The target is a DUF1413 domain-containing protein.

Target sequence: MADVNVLLTQALEEVRKINKDEIFLIKDLFKGYEWNRIPHKDRLLLGVLFIKYINDNDCVIKPIEKNTSKQQRYKKTSNNSARGIIKSNLMK

Starting nanobody (VHH), numbered sequentially along its chain: QVQLQESGGGLVQPGGSLRLSCAASGFTKGILEMGWFRQAPGKEREFVAASFVTIGRTNYADSVKGRFTISTDNAKNTVYLQMNSLNSGDTAVYYCAASLPHNLSRRPEERFDYWGQGTQVTVSS

All structures and outcomes described here are computed predictions, not laboratory measurements.

The first round makes the substitution L104W in CDR3 of the starting design, the initial reference. Binder Leu104 lies against target Leu12, Val15, Arg16 and Cys59, and its backbone hydrogen-bonds to target Lys76 and Ser81. The variant is predicted to bind much more weakly. No reliable complex emerges, probably because tryptophan is too bulky for this largely hydrophobic site.

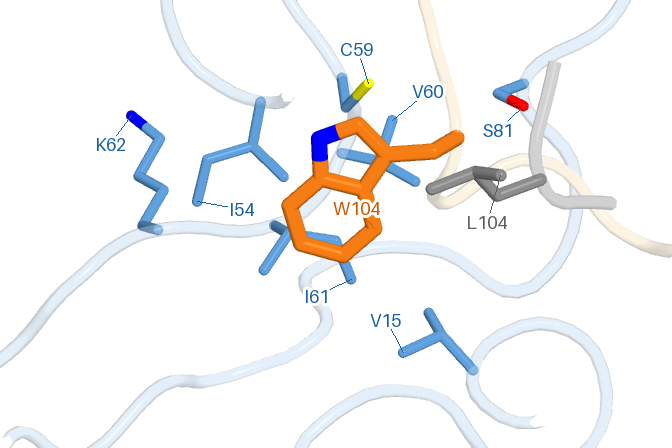
L104W overlaid on the reference pose, with the old side chain gray, the new one orange, and target residues, including Val15, Cys59 and Ser81, blue. Only one of the repeated predictions is pictured each time, with dashes for its possible hydrogen bonds; the text follows the consensus of the predictions, so the two can differ.

Round two tries T54F in CDR2, where Thr54 has no lasting contact with the target. The result is a large predicted loss. The nanobody's placement becomes uncertain, which the contacts do not explain.

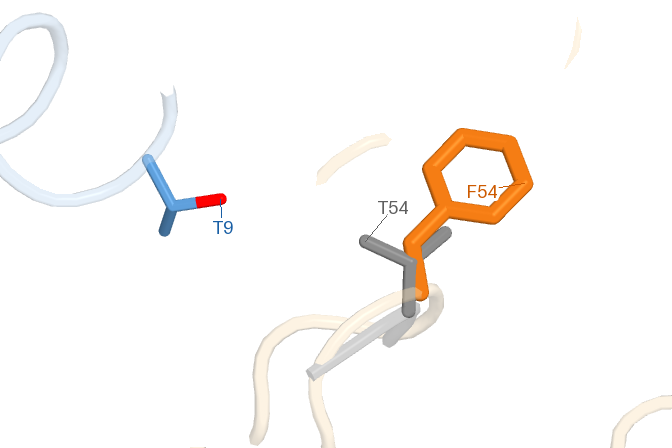
T54F, shown with target Thr9.

Round three tests L100Y at a CDR3 leucine that likewise makes no consistent target contact. This is a far poorer predicted binder, without a dependable bound structure. Leu100 may help shape the loop, whose next residues touch the target.

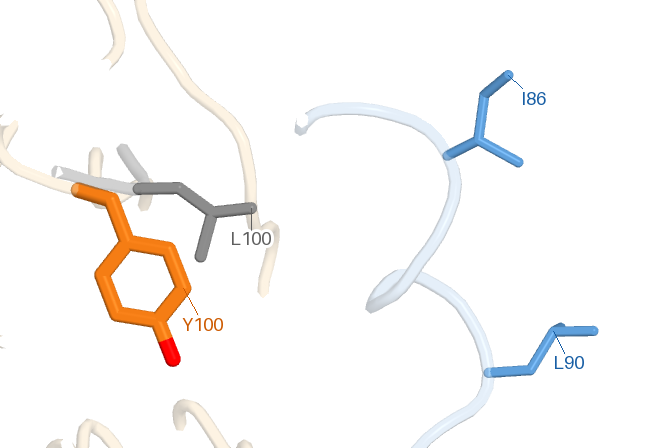
L100Y, shown with target Ile86 and Leu90.

In round four, N103H replaces a CDR3 asparagine whose backbone hydrogen-bonds to target Arg16. Predicted binding is much weaker, and the binding mode is unresolved. Histidine offers the same backbone groups, so the cause may be side-chain fit or loop conformation.

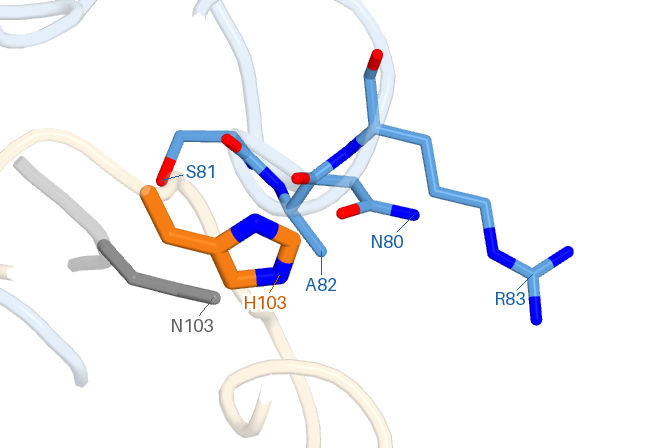
N103H overlaid on the reference pose, with target Asn80, Ser81, Ala82 and Arg83.

Round five puts a smaller residue at the same position with N103T. This too brings a large predicted loss and no well-defined complex. Asparagine readily adopts turn conformations that are less favorable for most residues, which could account for both results.

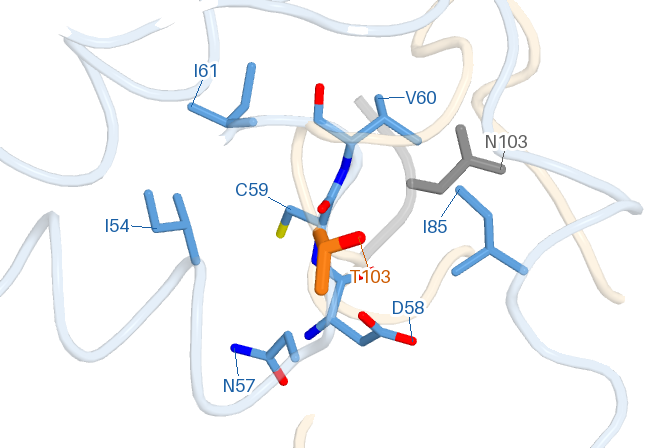
N103T overlaid on the reference pose, with target residues including Asn57, Asp58 and Cys59.

Round six introduces S99K in CDR3, where Ser99 only grazes target Arg16. The variant is predicted to bind far more weakly and cannot be placed reliably. A long, positive lysine would plausibly crowd and repel that arginine.

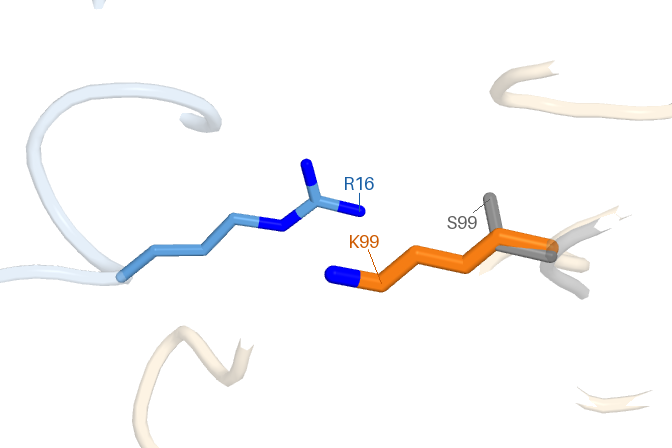
S99K overlaid on the reference pose, with target Arg16.

Round seven makes R57P in CDR2. Binder Arg57 rests against target Gln10 and Glu13 and forms a salt bridge with the latter. The predicted loss is large, leaving no convincing arrangement of the two proteins. Proline removes the charge and restricts the backbone, and either effect could be responsible.

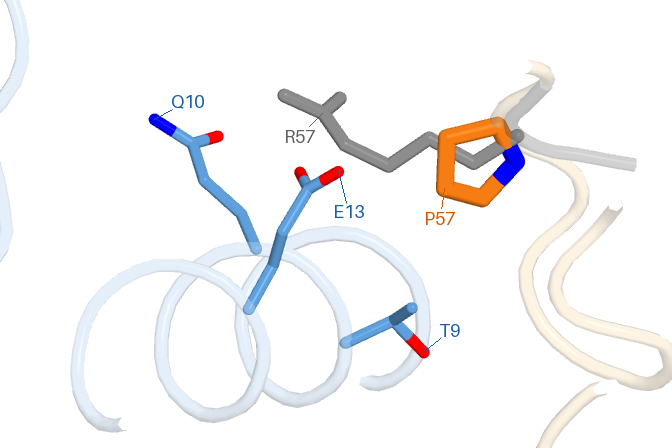
R57P overlaid on the reference pose, with target Thr9, Gln10 and Glu13.

Round eight tests Y114A at the end of CDR3, where Tyr114 has no persistent target contact. The variant is predicted to bind more tightly. Ala114 has no such contact either, but hydrogen bonds appear elsewhere, from binder Lys29 to the backbone of target Asp56 and from binder Ser99 to target Arg16. Removing the ring may let the loops settle more closely against the target. Y114A is carried forward in the new reference.

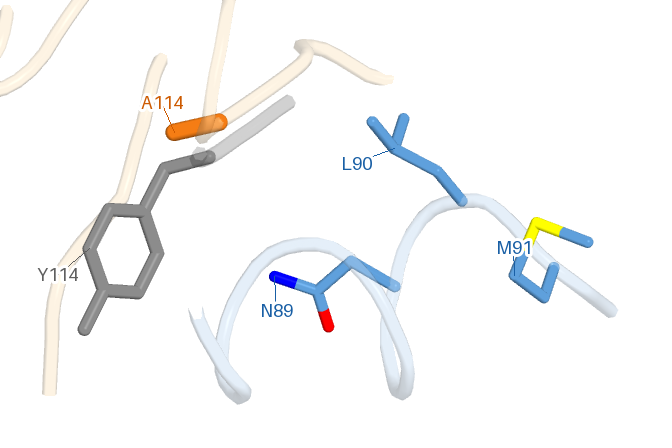
Y114A, shown with target Asn89, Leu90 and Met91.

Round nine tries R57K. In the current reference, binder Arg57 touches target Glu13 and pairs with its charge. Predicted binding is essentially unchanged, so arginine stays. Lys57 keeps both interactions, suggesting that either long, positive side chain can serve. Elsewhere, binder Pro101 gains packing against target Tyr53, while binder Asn59 loses its hydrogen bond to target Glu13 and binder His102 its packing against target Ser81.

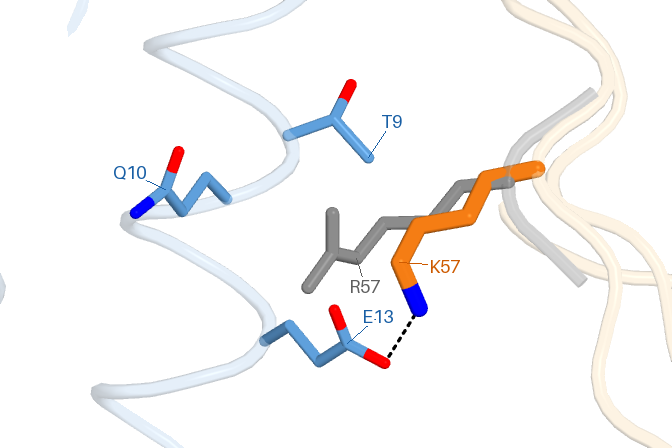
R57K, shown with target Thr9, Gln10 and Glu13.

In round ten, D113G replaces a CDR3 aspartate that lightly brushes target Ala82, Arg83, Ile85 and Ile86. The variant is a much poorer predicted binder, with no clear position on the target. Such faint contacts hardly explain the loss, though glycine may make the base of the loop too flexible.

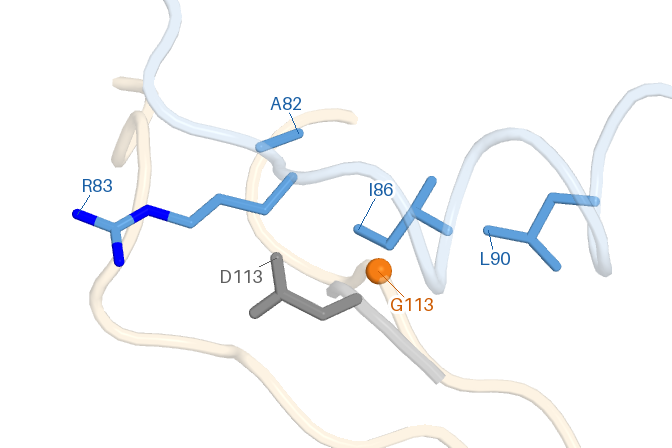
D113G overlaid on the reference pose, with target Ala82, Arg83, Ile86 and Leu90.

Round eleven, R57G, returns to the binder arginine paired with target Glu13. A large predicted loss follows, and no trustworthy complex is obtained. Since lysine is tolerated while proline and glycine are not, a positive charge reaching Glu13 probably matters, although both uncharged replacements could also disturb the backbone.

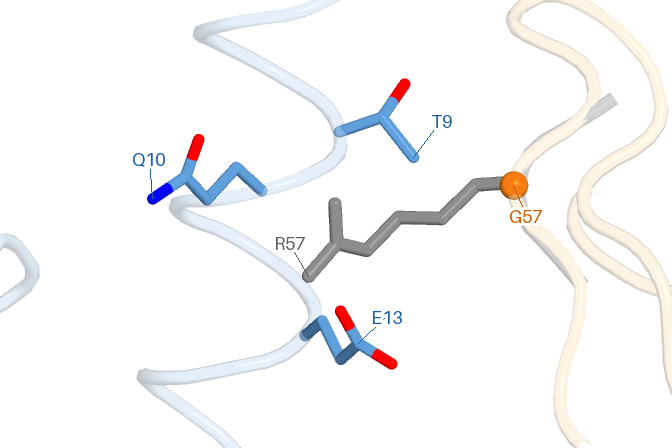
R57G overlaid on the reference pose, with target Thr9, Gln10 and Glu13.

Round twelve reverses a CDR3 charge with E110K. Binder Glu110 sits against target Asn80 and hydrogen-bonds to it. The variant is predicted to bind much more weakly, and its orientation is uncertain. The lysine side chain cannot accept a hydrogen bond as glutamate does, and it may unsettle a loop that already carries binder Arg106, Arg107 and Arg111.

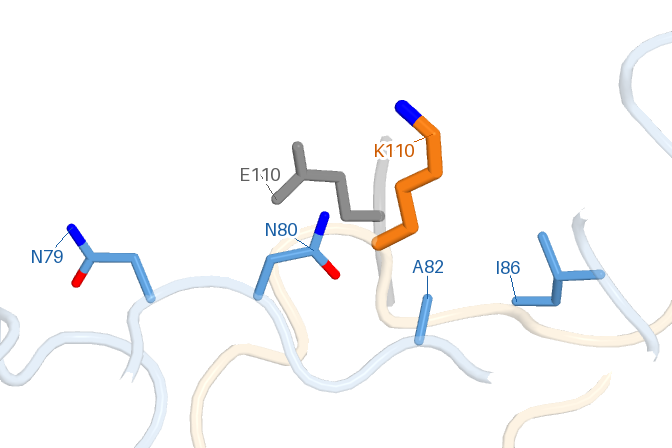
E110K overlaid on the reference pose, with target Asn79, Asn80, Ala82 and Ile86.

Round thirteen makes F52Y in CDR2, where the ring of Phe52 lies on target helix residues Thr9 and Glu13. The outcome is a predicted gain. Tyr52 preserves this packing and adds a hydrogen bond to target Arg16. The changes at binder Pro101, Asn59 and His102 seen with R57K recur, but they brought no net benefit there, so the new hydrogen bond is the likelier cause. F52Y joins Y114A in the reference.

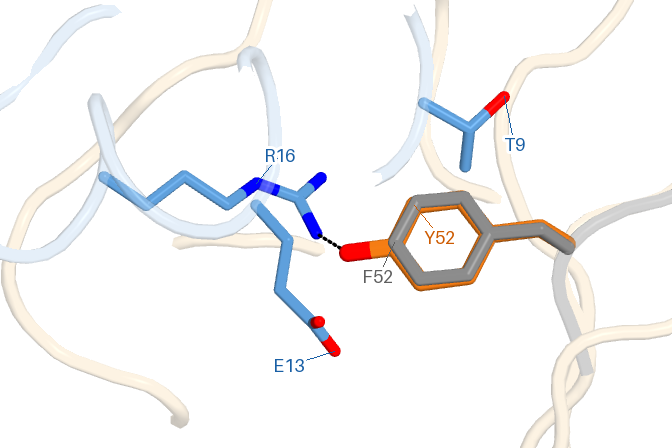
F52Y, shown with target Thr9, Glu13 and Arg16.

Round fourteen tests K29P in CDR1, where Lys29 hydrogen-bonds to the backbone of target Asp56. This is a far poorer predicted binder, lacking a settled binding mode. Proline cannot donate that bond and may also bend the loop unfavorably.

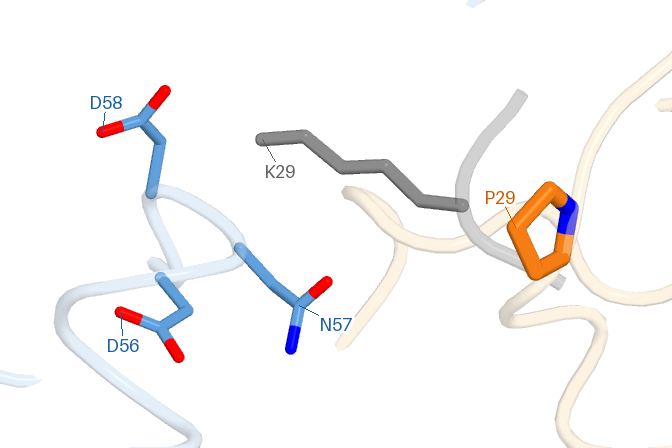
K29P overlaid on the reference pose, with target Asp56, Asn57 and Asp58.

Round fifteen lengthens a side chain by one carbon with D113E. In the present reference, binder Asp113 hydrogen-bonds to the backbone of target Arg83. The predicted loss is large. Glu113 instead touches target Lys87, and the nanobody shifts: its His102 loses hydrogen bonding with target Ser81, and its Leu104 no longer rests against target Arg16. Together with D113G, this suggests that aspartate's particular geometry matters and that charge alone is insufficient.

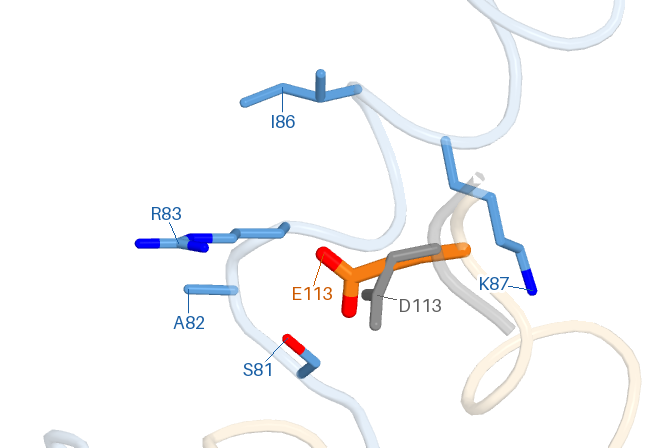
D113E, shown with target Ser81, Ala82, Arg83, Ile86 and Lys87.

In round sixteen, Y52W replaces the binder tyrosine that contacts target Thr9 and Glu13 and hydrogen-bonds to target Arg16. The variant is predicted to bind more weakly. Trp52 lies against all three residues but hydrogen-bonds to Glu13 instead, and binder Glu110 loses its hydrogen bond to target Asn80. Unlike a hydroxyl, the indole NH can only donate, and the broader ring apparently does not make up for losing an acceptor for the arginine.

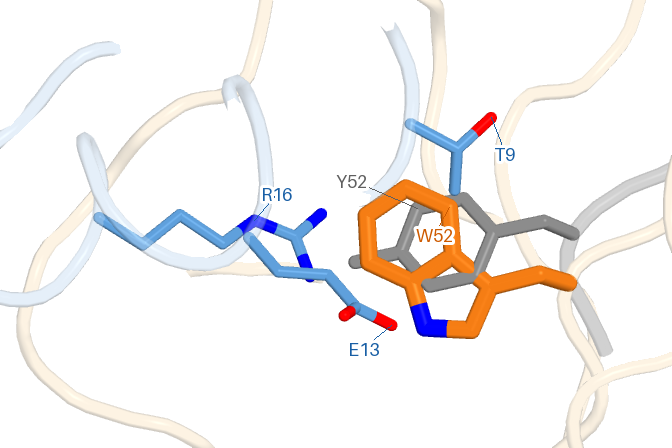
Y52W, shown with target Thr9, Glu13 and Arg16.

Round seventeen tries F112L in CDR3, where Phe112 makes no sustained contact with the target. Predicted binding is far weaker, and the complex is poorly defined. Target contacts offer no explanation, but the ring may brace CDR3 against the body of the nanobody.

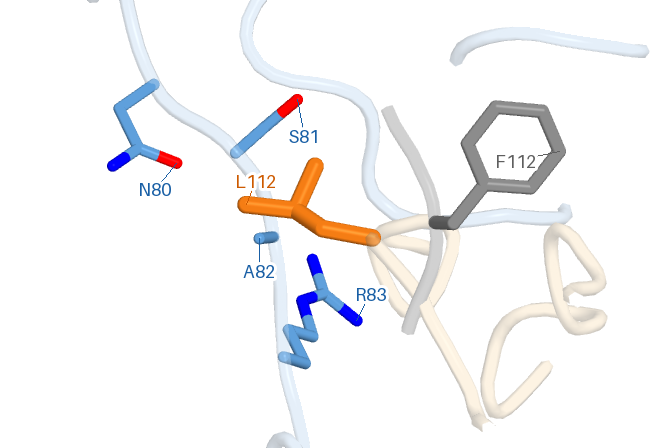
F112L overlaid on the reference pose, with target Asn80, Ser81, Ala82 and Arg83.

Round eighteen makes Y52V, again replacing the binder ring that engages target Thr9, Glu13 and Arg16. The result is a large predicted loss. Val52 retains only the contact with Glu13. It seems too short to cover the helix surface, and its side chain cannot form a hydrogen bond.

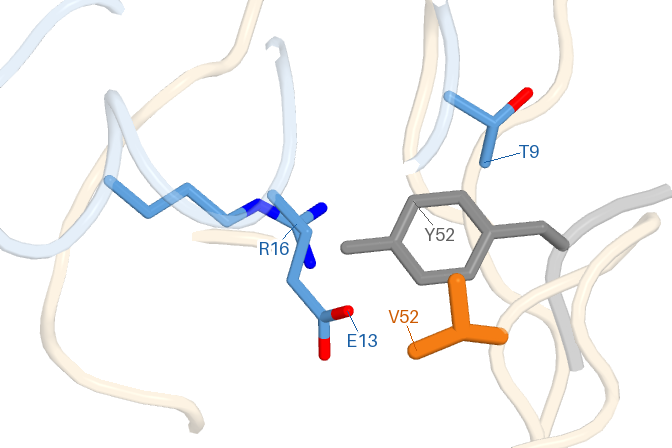
Y52V, shown with target Thr9, Glu13 and Arg16.

The best design overall is F52Y+Y114A, a better predicted binder than the starting nanobody, with a confidently modelled interface.

Final sequence: QVQLQESGGGLVQPGGSLRLSCAASGFTKGILEMGWFRQAPGKEREFVAASYVTIGRTNYADSVKGRFTISTDNAKNTVYLQMNSLNSGDTAVYYCAASLPHNLSRRPEERFDAWGQGTQVTVSS

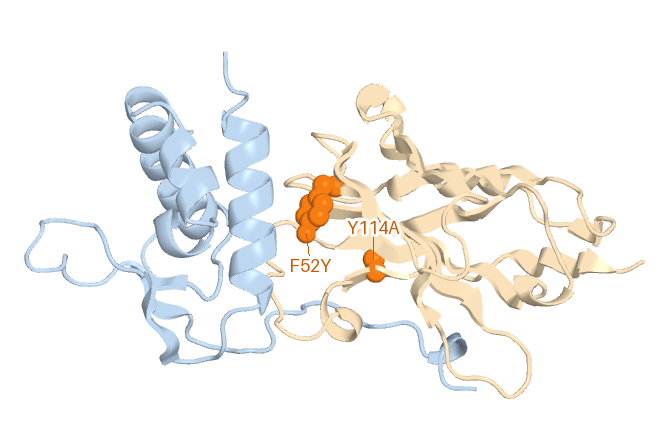
The whole F52Y+Y114A complex, with the target pale blue, the binder pale orange and the substituted side chains as orange spheres.

Against this target, the predictions favor a binder that surrounds target Arg16 with polar partners: a salt bridge from binder Glu33 and hydrogen bonds with binder Tyr52, Ser99 and the Asn103 backbone. Position 52 needs an aromatic ring, preferably tyrosine, and position 57 suits arginine or lysine opposite target Glu13. Binder Lys29 adds a hydrogen bond to the target backbone at Asp56.

CDR3 carries much of the remaining interface. Its Leu104 fits the hydrophobic site formed by target Leu12, Val15 and Cys59, while its His102, Ser105, Arg106, Glu110 and Asp113 hydrogen-bond along the target loop from Asn79 to Arg83. Among the residues tried, the predictions favor asparagine at binder position 103, aspartate at 113 and a small alanine at 114.

They argue against tryptophan at binder position 104, lysine at 99 or 110, proline at 29 or 57, and glycine at 57 or 113. They also favor keeping binder Thr54, Leu100 and Phe112, since a residue without a steady target contact is not necessarily free to change.